Side-chain replacements in a minibinder against elongation factor Tu

The target, elongation factor Tu from Enterobacterales (possibly a single domain of it): MKKAYATIILFETELGGRKSPIISDRYYACPLFFTTPKELTPHGFDCRMLVNEVGVDIYPGQSKDNIPIIFLSPDEVFPYLKIGTIFDIWENGYIGKGIITKI

The starting binder, 64 residues long: NEEEKEEAIKELKEVLESKGAGELYEENAEFFEPRVSASEIRKAAKKLLNGKASAEDVIKFLKV

Predicted structure:
């Protein structure tokens, strides 16, 4: 299974982010939205952040490195990912962003 | 809700069977993550139906 690794940055709750942390007792499921490259911009891509695999909680306002991510449609995504690719995290509004650090 | 999840699983199974992957479903369904949602299952079935994901990728995704 193809995995990417990212730094995840959650916005403060006061800035529209989550009210509760992402807890590492299970994966976190969300769509990711990319601004570059063009091939990834038309719509969001469903993913799972495997916070449970690495035992990492992420609180509003925190940044965490080396979070594994898998995608529902890896063949639509992986050909266009690069280290440094930036994405927005959406959950009824944008709640954070991330940067691909390993492929 | 359990009723929505059962319906979503039935849809996924039907799409997998239509793609020749019924055996892959039968071999792996008991190992799906128990807290997977009906919404996630329906999204997986849609991607599979539209040829945007493979049966193997969908199965692997749902087992995590």

The site combines strand residues of the target (Asp46, Cys47, Arg48, Ile70, Phe71), loop residues (including Arg26, Tyr27 and Leu72) and a helical stretch from Pro74 to Glu76. The binder meets it with helices 3 and 4 and adjoining loops. All structures and binding effects here are computed, not measured. Each round modifies the parent sequence, meaning the best design up to that point.

Round 1. With glutamate 33 to asparagine, predicted binding comes out far weaker than for the parent sequence. Binder Glu33 lies in a loop and rests against target Tyr27. Asparagine is shorter and uncharged, and the variant has no reliable placement on the target. That lone contact hardly explains so large a loss.

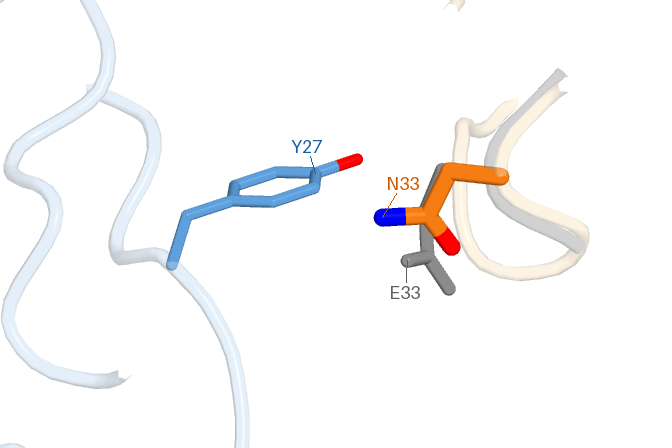
Glutamate 33 to asparagine, overlaid on the parent's pose near target Tyr27, with the old side chain gray, the new one orange and target residues blue. Here and below, any dashes link polar atoms that lie close in one sampled model; the text goes by what most predictions agree on, which may be fewer bonds.

Round 2. The predicted effect of phenylalanine 61 to tyrosine on binding is favorable. In helix 4, binder Phe61 lies against target Cys47, Arg48, Ile70, Phe71 and Leu72, with a backbone hydrogen bond to Arg48. Tyrosine keeps these contacts, except that packing on Cys47 gives way to a hydrogen bond with its backbone. The gain plausibly comes from adding a polar anchor while retaining the ring. Tyr61 enters the parent sequence.

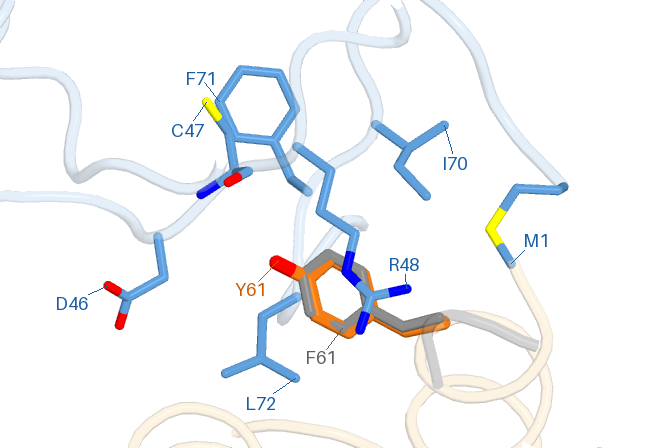
Phenylalanine 61 to tyrosine, with target Met1, Asp46, Cys47, Arg48, Ile70, Phe71 and Leu72.

Round 3. Per the model, glutamate 40 to aspartate sharply lowers affinity for the target. From helix 3, binder Glu40 hydrogen-bonds to target Tyr27, packs against Tyr27 and Ala29, and forms a salt bridge with Arg48. The variant finds no dependable binding position. Aspartate keeps the charge but is one methylene shorter, which suggests that reach matters here.

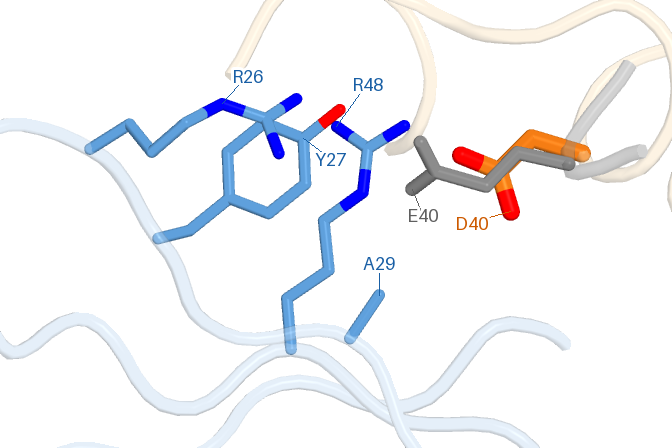
Glutamate 40 to aspartate, with target Arg26, Tyr27, Ala29 and Arg48.

Round 4. Our model suggests that aspartate 57 to asparagine severely hinders recognition of the target. Binder Asp57, in helix 4, touches target Pro74 and sits near the similarly charged Asp75. A neutral amide should ease that repulsion, yet no convincing complex emerges. The contacts do not account for this.

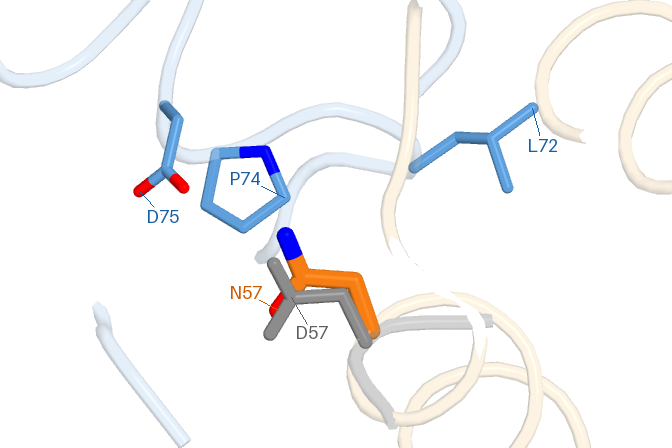
Aspartate 57 to asparagine, overlaid on the parent's pose, with target Leu72, Pro74 and Asp75.

Round 5. For glutamate 40 to valine, alanine 53 to glutamate and lysine 60 to glutamate together, the computed verdict on binding is strongly unfavorable. Valine cannot supply the polar bonds of binder Glu40. Loop residue Ala53 grazes target Leu72 and Ser73, and Lys60 of helix 4 rests on target Met1, so two new acids face a site that already has several. The variant's placement is uncertain, and the three effects cannot be separated.

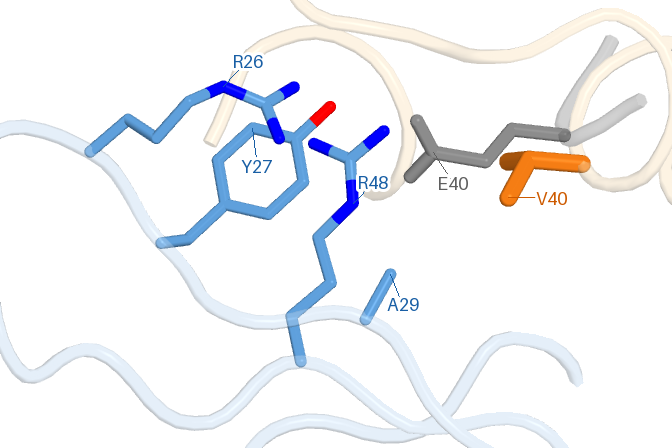
Glutamate 40 to valine, with target Arg26, Tyr27, Ala29 and Arg48.

Round 6. If the binder undergoes the replacement of aspartate 57 by glutamine, its complex is expected to form far less readily. Where Asp57 meets target Pro74, the longer amide yields no trustworthy arrangement. Both neutral replacements fare badly, so the carboxylate may serve a purpose that the target contacts do not reveal.

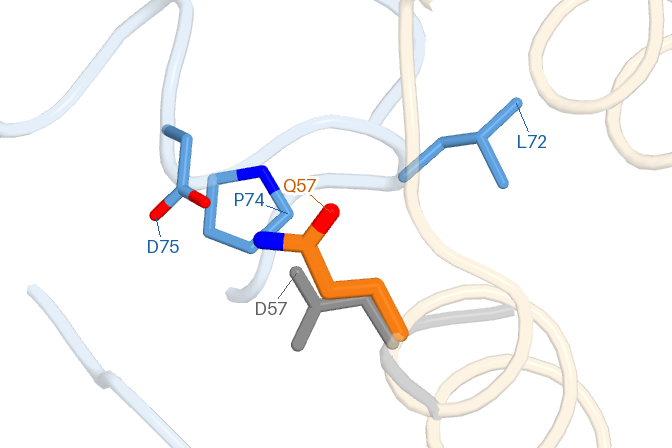
Aspartate 57 to glutamine, overlaid on the parent's pose, with target Leu72, Pro74 and Asp75.

Round 7. With glutamate 33 to asparagine, lysine 43 to methionine and lysine 52 to arginine, modelled binding is weaker than for the parent sequence. Binder Asn33 only brushes target Tyr27. In helix 3, Met43 gives up the lysine's salt bridge to target Asp46 and leans on Leu72. Loop residue Arg52 keeps its contacts with target Ser73 and Glu76, adding a hydrogen bond to His43 and a salt bridge to Glu76, while binder Lys47 loses its own bridge to Glu76. The net loss of a charge pair may matter, but no single replacement can be blamed.

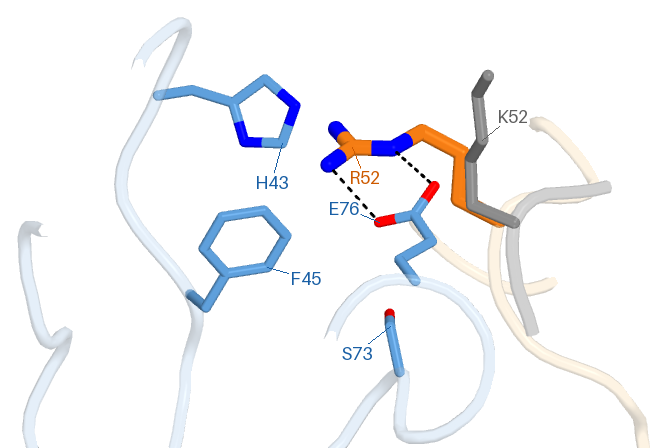
Lysine 52 to arginine, with target His43, Phe45, Ser73 and Glu76.

Round 8. The computed effect of tyrosine 61 to leucine on binding is very unfavorable. Leucine can offer neither the hydroxyl for the target's Cys47 backbone nor a flat ring for Arg48, Ile70, Phe71 and Leu72, and the binder no longer docks reliably. Hydrophobicity alone seems insufficient here.

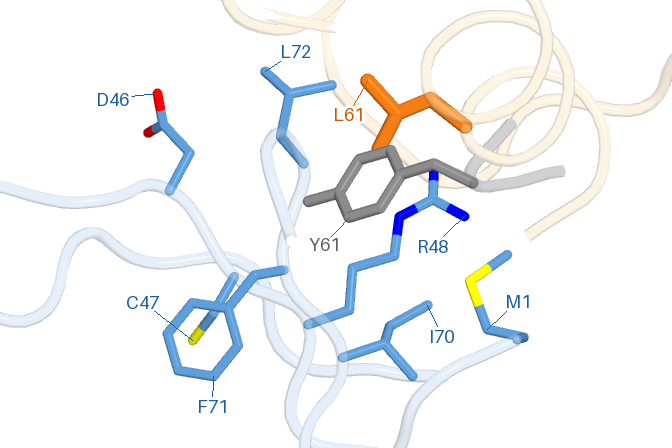
Tyrosine 61 to leucine, overlaid on the parent's pose, with target Met1, Asp46, Cys47, Arg48, Ile70, Phe71 and Leu72.

Round 9. Per the model, valine 58 to asparagine greatly lowers affinity. Binder Val58, in helix 4, makes only glancing contact with target Leu72, yet the variant has no well-defined binding mode. A polar side chain may disturb the binder's own packing, though the interface contacts cannot show this.

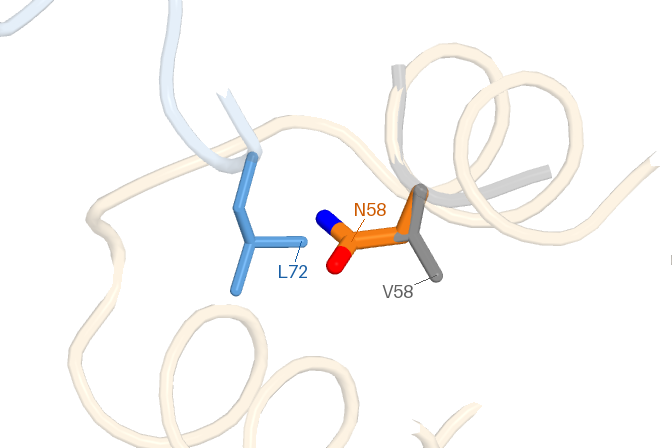
Valine 58 to asparagine, overlaid on the parent's pose, with target Leu72.

Round 10. Our model suggests that glutamate 40 to isoleucine strongly hinders recognition. A branched hydrocarbon can neither hydrogen-bond to target Tyr27 nor pair with Arg48, and no credible complex results. Taken with aspartate, this points to a need for both length and charge.

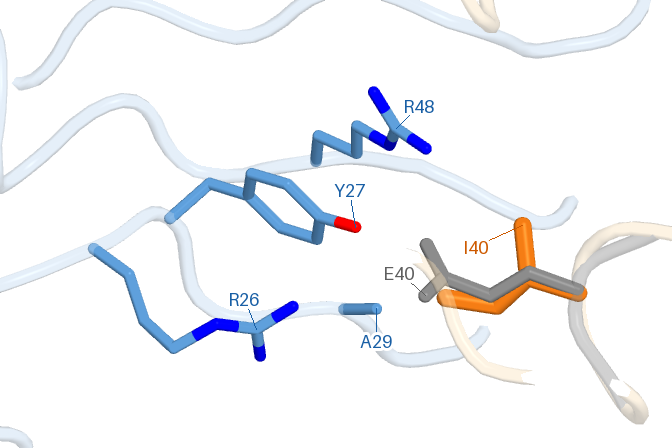
Glutamate 40 to isoleucine, overlaid on the parent's pose, with target Arg26, Tyr27, Ala29 and Arg48.

Round 11. For glutamate 40 to aspartate, alanine 44 to isoleucine and leucine 62 to phenylalanine, the predicted verdict is strongly unfavorable. Binder Ala44 (helix 3) and Leu62 (helix 4) lightly touch target Leu72 and Arg48, respectively. With both enlarged, the docking is unresolved. Asp40 alone causes a similar loss, so little is learned about the other two replacements.

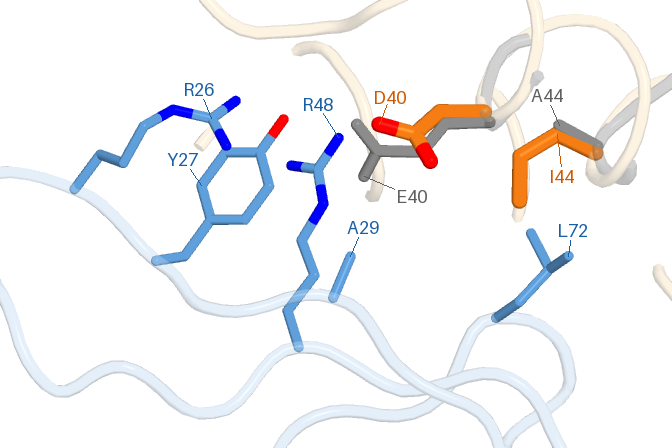
Glutamate 40 to aspartate and alanine 44 to isoleucine, overlaid on the parent's pose, with target Arg26, Tyr27, Ala29, Arg48 and Leu72.

Round 12. If lysine 43 changes to leucine, the complex is expected to form less readily. Binder Lys43 packs against target Asp46 and pairs with its charge, whereas leucine only skims Asp46 and Leu72. Binder Glu33 also leaves target Tyr27, and Arg35 loses a hydrogen bond to the target's Asp25 backbone. Leaving Asp46 without close packing or a charged partner is a plausible cause.

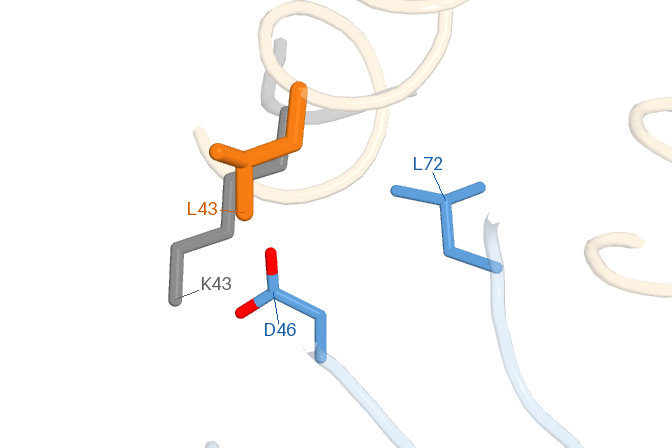
Lysine 43 to leucine, with target Asp46 and Leu72.

Round 13. With lysine 47 to tyrosine, predicted binding comes out weaker than for the parent sequence. Binder Lys47, in helix 3, lies on target Leu72 and forms a salt bridge with Glu76. The ring covers Leu72 and Ser73 but makes no polar bond. In this parent, the extra packing apparently does not repay the lost bridge.

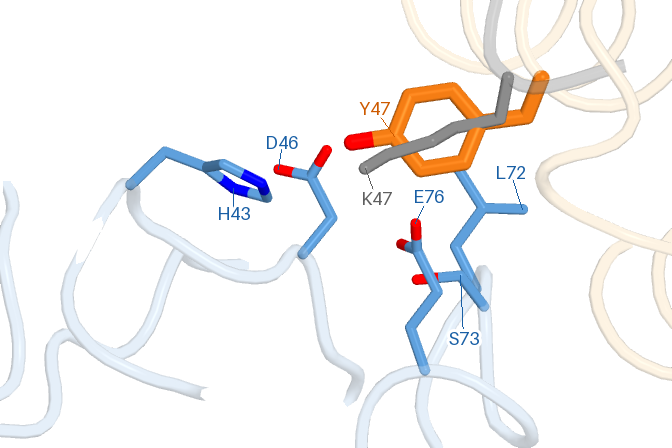
Lysine 47 to tyrosine, with target His43, Asp46, Leu72, Ser73 and Glu76.

Round 14. The modelled effect of arginine 35 to lysine, lysine 47 to alanine and lysine 52 to asparagine is very unfavorable. In the parent, the binder's loop residue Arg35 contacts target Asp25 and Arg26, while Lys47 and Lys52 both meet Glu76. The variant cannot be placed with confidence. Removing both positive charges beside Glu76 may contribute, although no replacement is isolated.

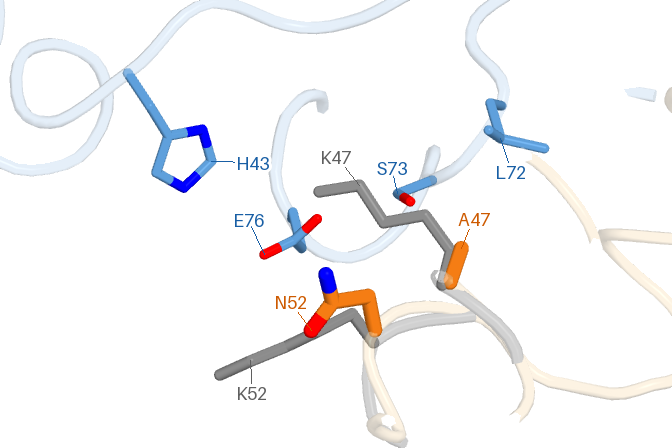
Lysine 52 to asparagine and lysine 47 to alanine, overlaid on the parent's pose, with target His43, Leu72, Ser73 and Glu76.

Round 15. Per the model, serine 39 to arginine boosts affinity. Neither side chain at this helix 3 position holds a lasting contact with the target. Elsewhere, binder Leu62 gains a backbone hydrogen bond to target Arg48, Glu33 leaves Tyr27, and Arg35 loses its bond to Asp25 while moving away from the like charge of Arg26. These mixed shifts do not clearly explain the gain. Arg39 is carried forward.

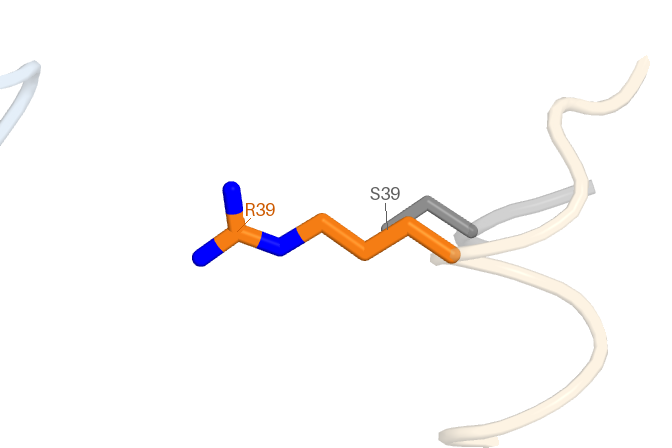
Serine 39 to arginine, with no target residue near enough to be drawn.

Round 16. Our model suggests that lysine 43 to methionine greatly enhances recognition. Methionine keeps the packing against target Asp46, and the salt bridge passes to binder Arg39. Binder Glu40 gains contact with target Ala29, while helix 4 loses contacts with Pro74 and Met1. The likely advantage is a division of labor, with a flexible chain covering Asp46 and arginine pairing with its charge. Rounds 7 and 12 lack that arginine. Met43 joins the parent sequence.

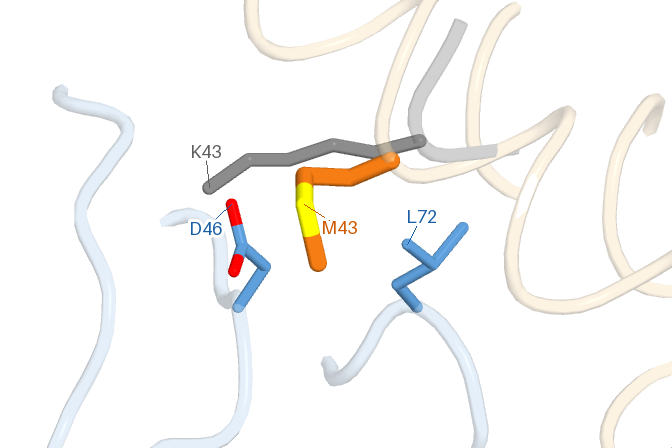
Lysine 43 to methionine, with target Asp46 and Leu72.

Round 17. For glutamate 33 to asparagine, lysine 47 to tyrosine and lysine 52 to arginine, the computed verdict is favorable. Binder Asn33 rests on target Tyr27, which Glu33 no longer reaches in this parent. Tyr47 gives up the Glu76 salt bridge, stays on Leu72 and Ser73, and hydrogen-bonds to both side chain and backbone of Asp46. Arg52 takes over the bridge and bonds to target His43 and the Gly44 backbone. Binder Arg35 gains a salt bridge to target Asp25, though it nears Arg26 again, and backbone bonds from Arg35 and Leu62 are lost. Arg52 may cover the cost seen in round 13, but credit belongs to the set. All three replacements are kept.

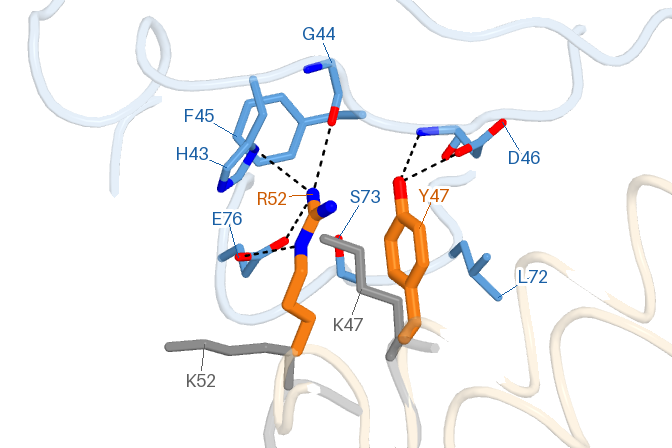
Lysine 47 to tyrosine and lysine 52 to arginine, with target His43, Gly44, Phe45, Asp46, Leu72, Ser73 and Glu76.

Round 18. If glutamate 40 changes to proline, the complex is expected to form far less readily. The bonds to target Tyr27 and Arg48 vanish, leaving only faint contact with Arg48. Binder Asn33 and Val64 also leave target Tyr27 and Leu50, respectively. Like the other replacements here, proline lacks a long acidic side chain, and it may also distort helix 3.

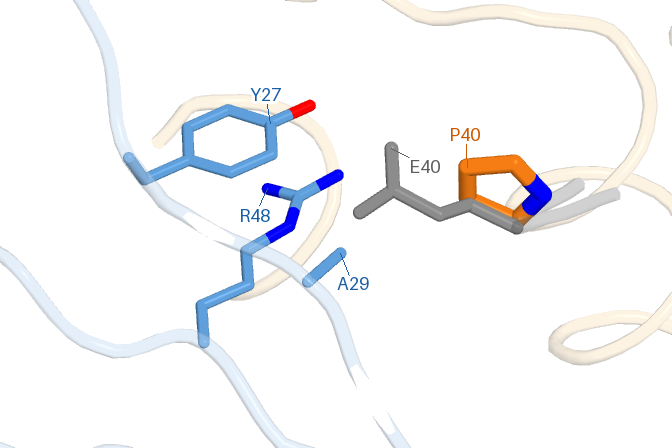
Glutamate 40 to proline, with target Tyr27, Ala29 and Arg48.

The best design is that of round 17, carrying Asn33, Arg39, Met43, Tyr47, Arg52 and Tyr61. Its interface is modelled with confidence, and it is predicted to bind far better than the starting binder.

Its sequence: NEEEKEEAIKELKEVLESKGAGELYEENAEFFNPRVSAREIRMAAKYLLNGRASAEDVIKYLKV

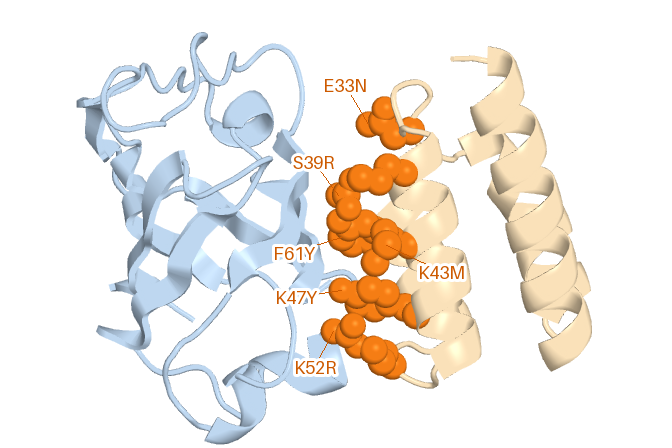
The whole final complex, with the target pale blue, the binder pale orange and side chains that differ from the start as orange spheres.

The predictions favor two anchors on the binder. One is an aromatic ring at 61, preferably tyrosine, lying on target Arg48 and Ile70 to Leu72 and bonding to the Cys47 backbone. The other is glutamate at 40, spanning target Tyr27 and Arg48. They also favor positive partners for the target's acids: binder Arg35 for Asp25, Arg39 for Asp46 and Arg52 for Glu76. Methionine at 43 is favored with Arg39 present, while Asn33 and Tyr47 are supported only within the final combination.

The predictions argue against shortening or neutralizing binder Glu40, putting leucine at 43 or 61, replacing Asp57 with an amide, or placing asparagine at 58. They also discourage removing a salt bridge to target Asp46 or Glu76 unless another binder residue can take it over.